Antibody Fv variants against the sigma factor SigZ of Cesiribacter andamanensis

The surface of SigZ covered by this antibody fragment was mostly helical, with leucines, alanines and a valine lying among glutamates, glutamines and arginines, and a few loop residues at the margins. Every complex described here was modeled, and every outcome is a prediction drawn from those models rather than a measurement.

Target sequence: MPPEQRLAVCLAEMLQLLPEGDRLPLQWADLEGLPQEEVARRLNMSLSGAKSRIQRARIKLRQQLEECCTVALDSGGKITDYYPKKGC

Starting design: VH: QVQLVQSGAEVRKPGASVTVSCKTSGYTFTKYSYVWVRQAPGQGLEWMGVIIASSGKTYFAQKFKGRVTLTRDTSTSTVFMELSSLRSDDTAIYYCARGAHMPLPDVPLRSMAFWGQGTLVTVSS VL: DIVMTQSPLSLPVTPGEAASISCRSSQSLLESKRAKFLDWYLQKPGQSPQLLIYLNSLQFTGVPHRFSGSGSGTEFTLKISRVEAEDVGVYYCMQSLNPPTFGQGTKVEIK

Predicted starting complex, target first:
């Protein structure tokens, strides 16, 4: 399996572990790429509030990823690969 | 509004090449991947390949390796599919689609959220 | 390449009834415990395909809740809880692993 597919598997698993209140903003804004104004409307909040909610959800996804997956980094600190850890 | 608008129908002879364009608007072009799918008359869907807009990196179904070239022009938010050494069984409607995207880091998914209108390519002698 | 086999290939339905479409993969799609890399698409007559379900169970925005996906391993199912006339068309499953492949399609029509 190519490295990008292993990364996609890890990210998809971690997304499914998030509570709905975090997962839906990510699903709408990132996976589906809806405009943030549309996400704000679906969340029934201001644009700035929706942006903040999306950012916090991304942080939670990254934290989940770091707890459950082995991360490979390049020299610039960019994530280049992921492997599931045991117990997740 | 997310839009993917494809170039018009093409007619080619066997052995020729064809390029189909897919111009996008309504969002940040470089955040996504772009998938090409074809459908021969009366037949099902066939996944061809994907290009990642930010890097230009490509992946192809084995059947099309060596015959398909995918490129993009970030300045015009456009992707291009070139199919070479055309055969009569390449007659099909060719679709471009925008892939879904995983955040942090940018990882394109191959699920096709938004689709172009399709481009008929006819290969006949 | 992973071969996706749909059944039935033709599905006449009565509006208001439930419908079910099966998709079987030639090899296991168990790359993870939770995420299944299996999509469902609908192509209505004369239209481009549209995404209904991705990652097996995630409903694309705007898709009616009567559409749901389930399954794991080699067996996956799309369910339509109450078929409507607008649901006619050809349904495709697609495994989105390397490389993606479609099933052959299931034509749903009103009988």
């Amino acid at each position: 399996m190519p490295p990008e597919q292993r990364l996609a598997v890890c990210l998809a698993e971690m997304l499914q572990l998030l509570p709905e209140g975090d997962r839906l903003p990510l699903q709408w804004a990132d996976l589906e790429g809806l405009p943030q104004e549309e996400v704000a409307r679906r969340l029934n909040m201001s644009l700035s509030g929706a942006k903040s909610r999306i950012q916090r959800a991304r942080i939670k996804l990254r934290q989940q990823l770091e707890e459950c997956c082995t991360v490979a980094l390049d020299s610039g600190g960019k994530i280049t690969d992921y492997y599931p850890k045991k117990g997740c | 509004q997310v839009q993917l608008v494809q170039s018009g129908a093409e007619v080619r002879k066997p052995g020729a090449s064809v390029t189909v364009s897919c111009k996008t608007s309504g969002y940040t072009f470089t955040k996504y991947s772009y998938v090409w799918v074809r459908q021969a008359p009366g037949q099902g869907l066939e996944w061809m390949g994907v290009i990642i807009a930010s890097s230009g990196k490509t992946y192809f179904a084995q059947k099309f390796k060596g015959r398909v070239t995918l490129t993009r022009d970030t300045s015009t938010s456009t992707v291009f599919m070139e199919l070479s050494s055309l055969r009569s069984d390449d007659t099909a409607i060719y679709y471009c689609a925008r892939g879904a995207h995983m955040p942090l880091p940018d990882v394109p998914l191959r699920s096709m959220a938004f689709w172009g209108q399709g481009t008929l390519v006819t290969v006949s002698s | 390449d992973i071969v996706m086999t749909q059944s039935p290939l033709s599905l006449p339905v009565t509006p208001g009834e439930a419908a079910s479409i099966s998709c079987r993969s030639s090899q296991s799609l168990l790359e993870s415990k939770r995420a299944k890399f299996l999509d469902w698409y609908l192509q209505k007559p004369g239209q481009s395909p549209q995404l209904l379900i991705y990652l097996n169970s995630l409903q694309f925005t705007g898709v009616p809740h009567r559409f749901s996906g389930s399954g794991s391993g080699t067996e996956f199912t799309l369910k339509i809880s109450r078929v409507e006339a607008e649901d006619v068309g050809v349904y495709y499953c697609m495994q989105s692993l390397n490389p993606p492949t479609f099933g052959q399609g299931t034509k749903v029509e009103i009988k």

Numbering runs sequentially along each chain and follows no antibody scheme. Binder residues are labeled VH or VL.

At the start, CDR-H3 lay against target Leu7, Ala8, Leu11 and Leu31 and reached toward Arg58. CDR-L1 covered target Val9, Ala12 and Glu13, while CDR-L2 and a neighboring framework residue met target Gln27 and Glu32. Each variant was built on the working design, the best found up to that point, and compared with it.

VL p.Ser32Asp left the ranking essentially unchanged. The CDR-L1 serine had hydrogen-bonded to target Glu13, whereas the aspartate only grazed it, as might be expected of two acidic groups. Some neighboring contacts also disappeared, yet these losses carried no clear cost. The starting sequence remained the working design.

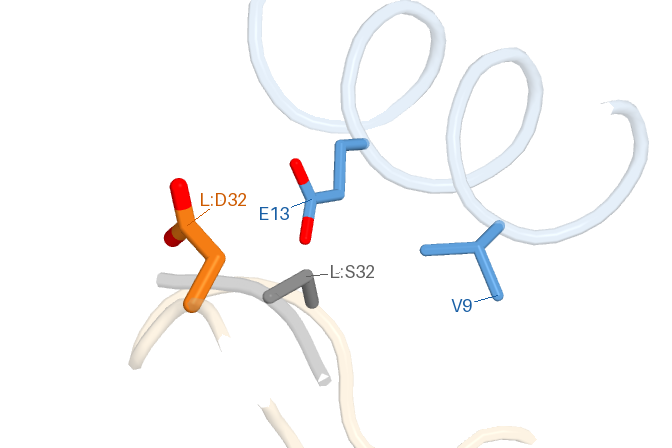
VL p.Ser32Asp is shown with target Val9 and Glu13, with the old side chain in gray, the new one in orange and target residues in blue. Here and below, any dashes link polar atoms that lie close in one sampled model; only those that persist from model to model count as bonds in the text.

VL p.Tyr54His ranked lower and was dropped. This framework tyrosine had hydrogen-bonded to target Gln27 and Glu32 while resting against Leu31 and Glu32. With histidine, the binder could not be placed reliably, so the new contacts are unknown. The shorter ring may have been unable to supply the same combination of reach and packing.

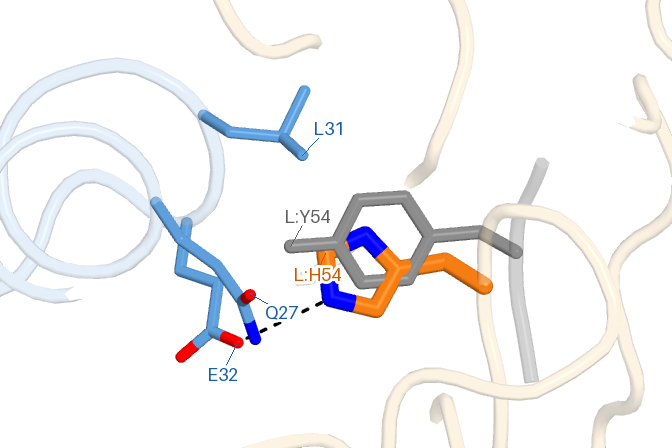
VL p.Tyr54His is shown with target Gln27, Leu31 and Glu32.

The pair VH p.Leu104Phe/VL p.Glu31Tyr was superior by the score and became the working design. In CDR-H3, the leucine had touched target Arg58, and the phenylalanine extended that contact to Leu61, plausibly because a broad ring can cover both an arginine stem and a leucine. In CDR-L1, tyrosine met the same target Met1 and Val9 as glutamate had, but offered these nonpolar partners an uncharged ring. A salt bridge also appeared between VH Arg110 and target Glu4. Neither swap was tested alone, so the gain belongs to the pair.

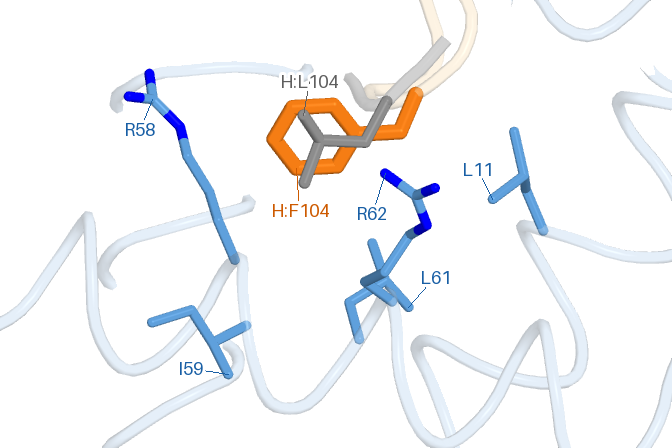
VH p.Leu104Phe is shown with target Leu11, Arg58, Ile59, Leu61 and Arg62.

Predicted binding was far weaker with VL p.Tyr54Asp/p.Thr61Val, which was discarded. VL Tyr54 and Thr61 had both engaged target Glu32, and the threonine also touched Leu34 and hydrogen-bonded to Arg42. The variant gave no dependable binding geometry. Aspartate would bring a negative charge near target Glu32, and valine lacks threonine's hydroxyl, but their effects could not be separated.

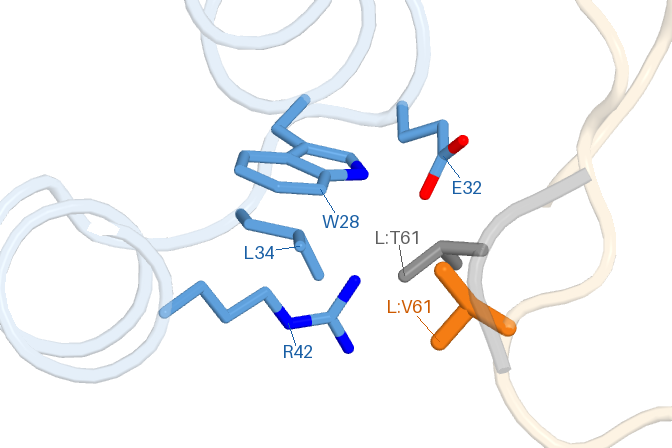
VL p.Thr61Val is shown with target Trp28, Glu32, Leu34 and Arg42.

VH p.His101Ile/VL p.Tyr54His was inferior by the score, leaving the working design as it was. VH His101 had shared a backbone hydrogen bond with target Leu31, while the isoleucine merely brushed Asp30. VL His54 kept contact with target Leu31 and a hydrogen bond to Glu32 but no longer reached Gln27. Since this histidine had already ranked lower alone, the result says little about the isoleucine.

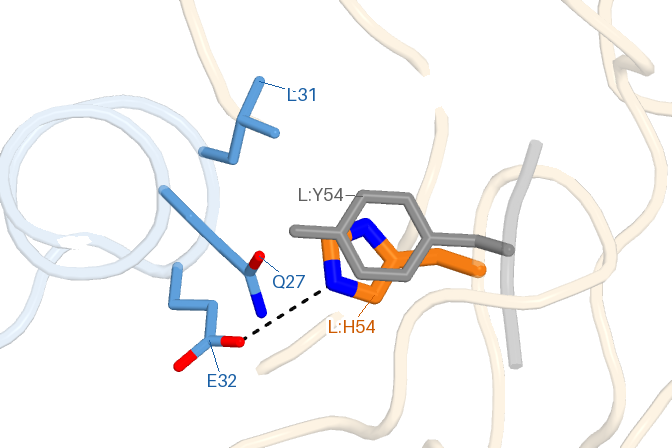
VL p.Tyr54His is shown beside target Gln27, Leu31 and Glu32.

With VL p.Phe60His, predicted binding stayed about level. The CDR-L2 phenylalanine had lain against target Glu32, and histidine preserved that contact while adding a hydrogen bond. The extra bond brought no evident benefit, perhaps because it only replaced bonds to water. Phenylalanine was kept.

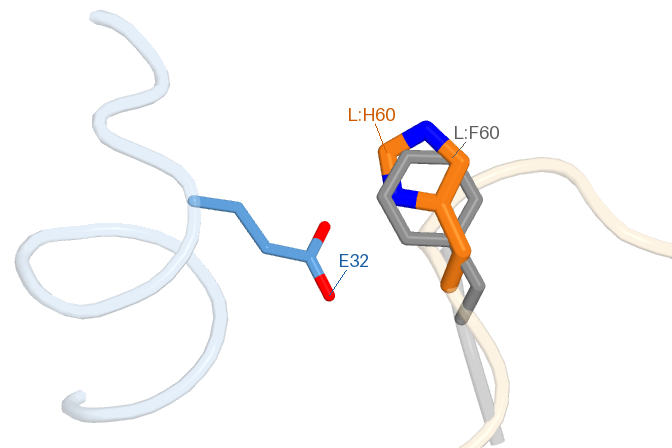
VL p.Phe60His is shown with target Glu32.

VH p.Leu109Trp scored on a par with the working design and was not adopted. The CDR-H3 leucine had made only slight contact with target Ala8, and tryptophan settled against Gln5 instead. Elsewhere, VH His101 traded its bond to target Leu31 for bonds to Asp30, and VH Arg98 lost its bond to the target Glu32 backbone. The larger ring appeared to rearrange contacts without a net gain.

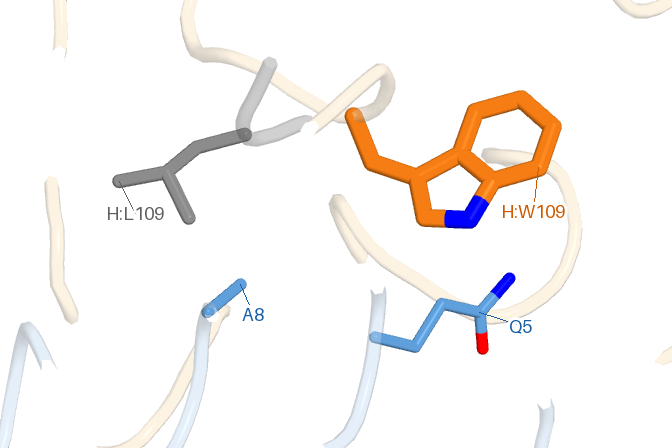
VH p.Leu109Trp is shown with target Gln5 and Ala8.

VL p.Tyr54Leu/p.Phe60Leu was predicted to destabilize the complex and was set aside. VL Leu60 still touched target Glu32, as the phenylalanine had. VL Leu54, however, retained only target Leu31, giving up the tyrosine's packing and hydrogen bonds at Gln27 and Glu32. That suggests nonpolar bulk alone was insufficient at VL 54, although the second swap may have contributed.

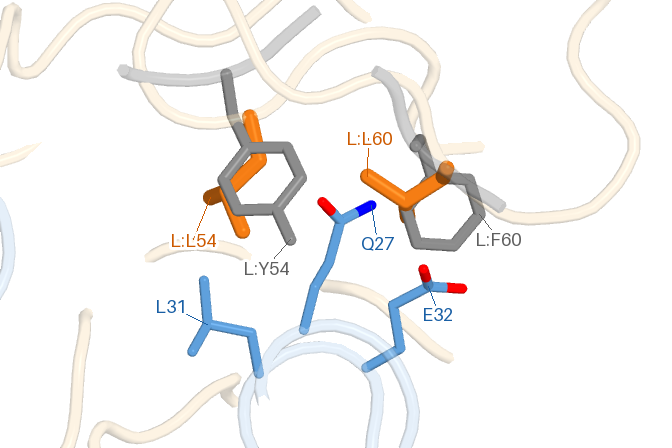
VL p.Tyr54Leu/p.Phe60Leu is shown with target Gln27, Leu31 and Glu32.

VH p.Pro105Trp/VL p.Tyr54Asp ranked far lower and was not kept. The CDR-H3 proline had rested on target Leu7 and Tyr82, and the VL tyrosine on Gln27, Leu31 and Glu32. No trustworthy arrangement emerged for the variant. Both variants carrying VL Asp54 had now fallen steeply, which casts suspicion on an acid near target Glu32 and leaves the tryptophan's own effect unresolved.

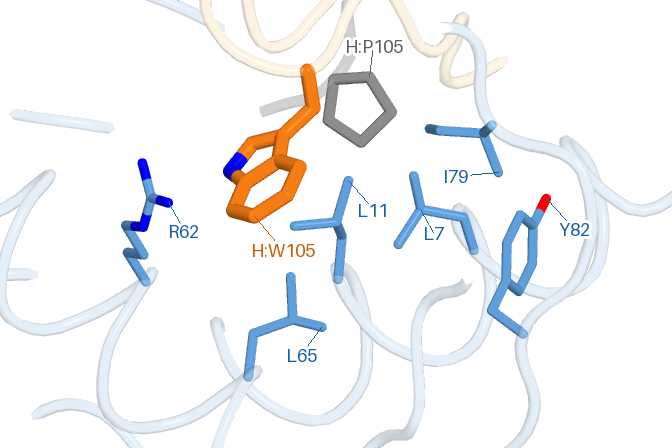
VH p.Pro105Trp is shown with target Leu7, Leu11, Arg62, Leu65, Ile79 and Tyr82.

VL p.Ser57Phe was predicted to stabilize the complex and joined the working design. The small CDR-L2 serine had scarcely reached target Gln16. Phenylalanine spanned target Leu15, Gln16 and Arg23, probably covering the leucine and the hydrocarbon portions of the two long polar side chains. VH Met102 also gained contact with target Leu15, and VH Phe104 with Leu65. VL Tyr54 lost its hydrogen bond to target Gln27, so a higher rank did not require that bond.

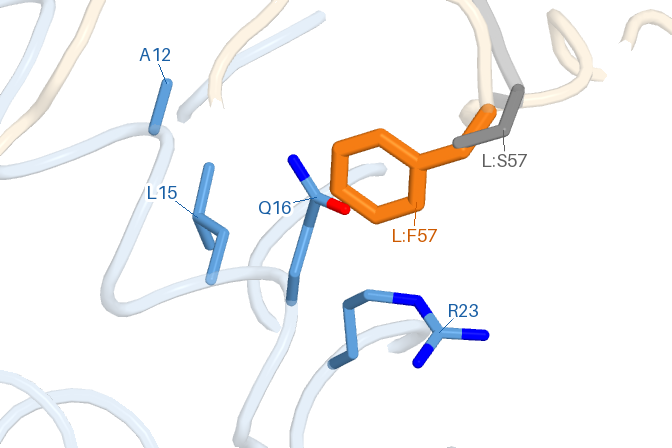
VL p.Ser57Phe is shown with target Ala12, Leu15, Gln16 and Arg23.

On this background, VL p.Tyr54His was far inferior by the score, and tyrosine stayed. Histidine touched only target Leu31, losing the packing against Gln27 and Glu32 and the hydrogen bond to Glu32. VL Phe57 also slipped off target Leu15. An earlier histidine variant had kept the Glu32 bond and still ranked lower, so the tyrosine's value probably lay in its size and packing as well as its hydroxyl.

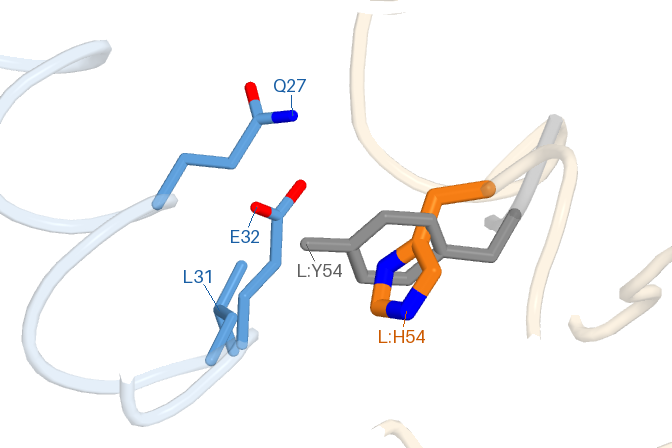
VL p.Tyr54His is shown among target Gln27, Leu31 and Glu32.

VL p.Phe57Ala weakened predicted binding. The ring's contacts with target Leu15, Gln16 and Arg23 vanished, and alanine made no lasting contact of its own. VL Tyr54 recovered its bond to target Gln27, but this did not compensate. With serine and alanine both ranking below it, phenylalanine appeared to help by filling space that small residues left open, and it was retained.

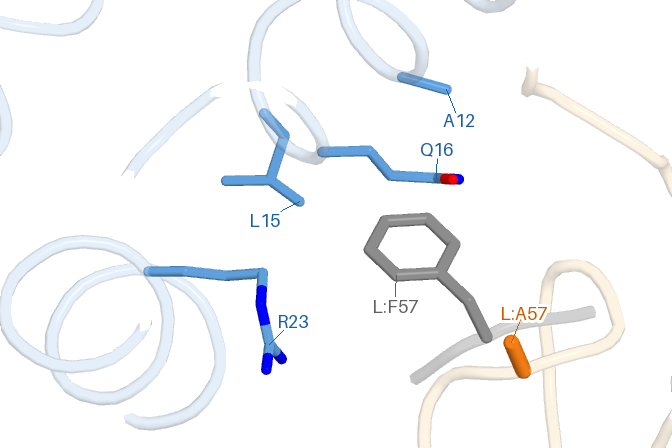
VL p.Phe57Ala is shown with target Ala12, Leu15, Gln16 and Arg23.

VL p.Tyr31Val/p.Arg34Trp ranked below the working design and went no further. Valine preserved the tyrosine's contacts with target Met1 and Val9. VL Arg34 had formed a salt bridge with target Glu13, backbone hydrogen bonds to Glu13 and Gln16, and a bond to the Cys88 backbone. Tryptophan kept only packing against target Glu13 and Leu17. Loss of this polar network is the likelier cause, though the smaller valine cannot be ruled out.

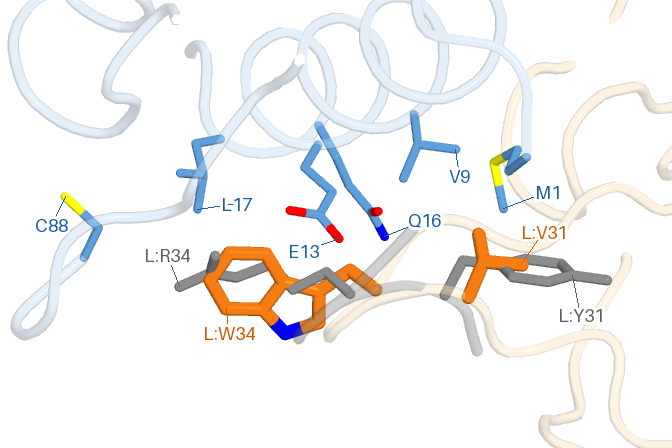
VL p.Tyr31Val/p.Arg34Trp is shown with target Met1, Val9, Glu13, Gln16, Leu17 and Cys88.

Predicted binding was stronger with VH p.Pro105Ile, and the swap was carried forward. Proline had packed against target Leu7, whereas isoleucine made only glancing contacts with Leu11, Arg62 and Leu65. VH Met102 and Phe104 lost their respective contacts with target Leu15 and Leu65. These changes do not explain the gain, though removing proline may have let CDR-H3 adopt a more favorable shape.

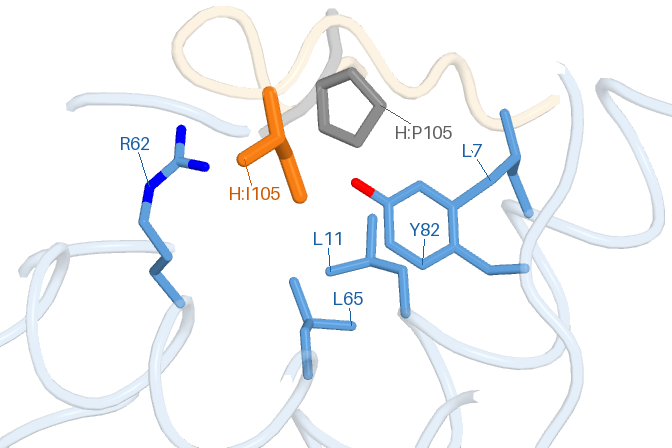
VH p.Pro105Ile is shown with target Leu7, Leu11, Arg62, Leu65 and Tyr82.

VL p.Lys36Phe was predicted to destabilize the complex severely, so lysine was kept. Neither residue touched the target consistently, and direct contacts cannot account for the drop. Nearby, VL Arg34 lost its bond to the target Cys88 backbone, VL Ala35 its bond to Glu13, and VL Phe57 its contact with Arg23. The lysine may have supported the shape of CDR-L1 or supplied useful positive charge near an acidic patch.

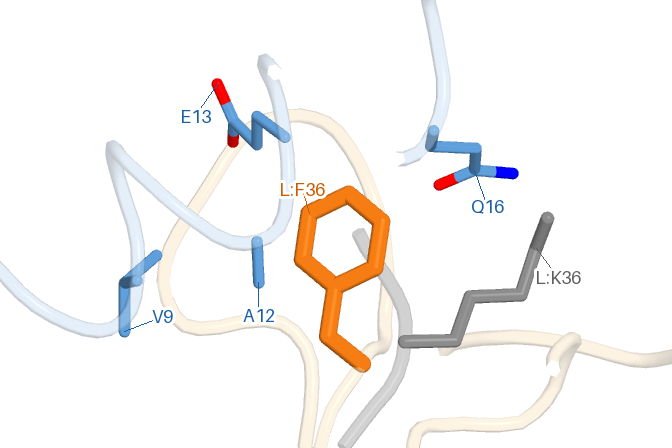
VL p.Lys36Phe is shown with target Val9, Ala12, Glu13 and Gln16.

VH p.Tyr59Phe made no appreciable difference to the rank and was not adopted. This CDR-H2 tyrosine had hydrogen-bonded to target Glu4 in the starting design but by now hardly touched it. Phenylalanine had no persistent contact, so removing the hydroxyl apparently cost little.

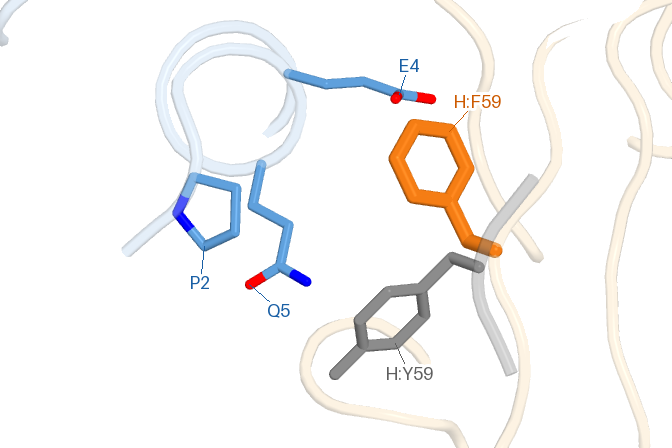
VH p.Tyr59Phe is shown with target Pro2, Glu4 and Gln5.

The best design overall carried VH p.Leu104Phe/p.Pro105Ile and VL p.Glu31Tyr/p.Ser57Phe. It ranked far higher than the start, and its interface was predicted with confidence.

Final design: VH: QVQLVQSGAEVRKPGASVTVSCKTSGYTFTKYSYVWVRQAPGQGLEWMGVIIASSGKTYFAQKFKGRVTLTRDTSTSTVFMELSSLRSDDTAIYYCARGAHMPFIDVPLRSMAFWGQGTLVTVSS VL: DIVMTQSPLSLPVTPGEAASISCRSSQSLLYSKRAKFLDWYLQKPGQSPQLLIYLNFLQFTGVPHRFSGSGSGTEFTLKISRVEAEDVGVYYCMQSLNPPTFGQGTKVEIK

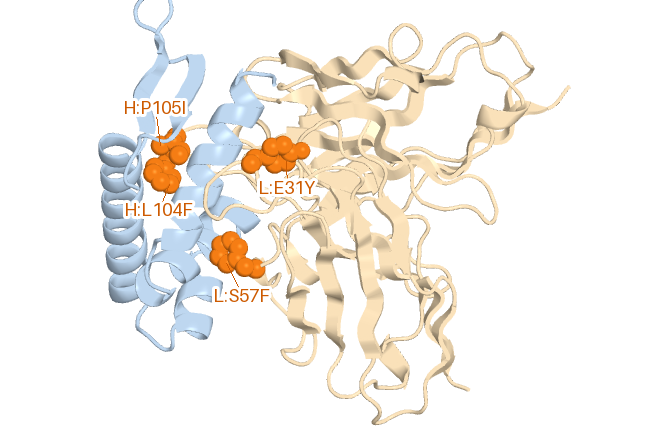
The whole final complex is shown with the target in pale blue, the binder in pale orange and the side chains that differ from the start as orange spheres.

Against this surface, the predictions favor aromatic side chains where a target leucine adjoins long polar residues. The clearest cases are tyrosine at VL 54, covering target Leu31 and hydrogen-bonding to Glu32, and phenylalanine at VL 57, across target Leu15, Gln16 and Arg23. VH Phe104 over target Arg58 and Leu61 and VL Tyr31 at target Met1 were favored as a pair, and isoleucine was preferred to proline at VH 105. VH Met102 and Val107 and VL Phe37 provided further nonpolar coverage, though they were never varied.

The predictions also favor keeping lysine at VL 36 and, on evidence from paired swaps, arginine at VL 34 for target Glu13 and threonine at VL 61 for target Glu32 and Arg42. The swaps tried at VL 32, VL 60, VH 59 and VH 109 were neutral. The changes to avoid are a small residue at VL 57, phenylalanine at VL 36 despite that position's lack of direct contact, and above all the loss of VL Tyr54, since every variant carrying histidine, leucine or aspartate there ranked lower.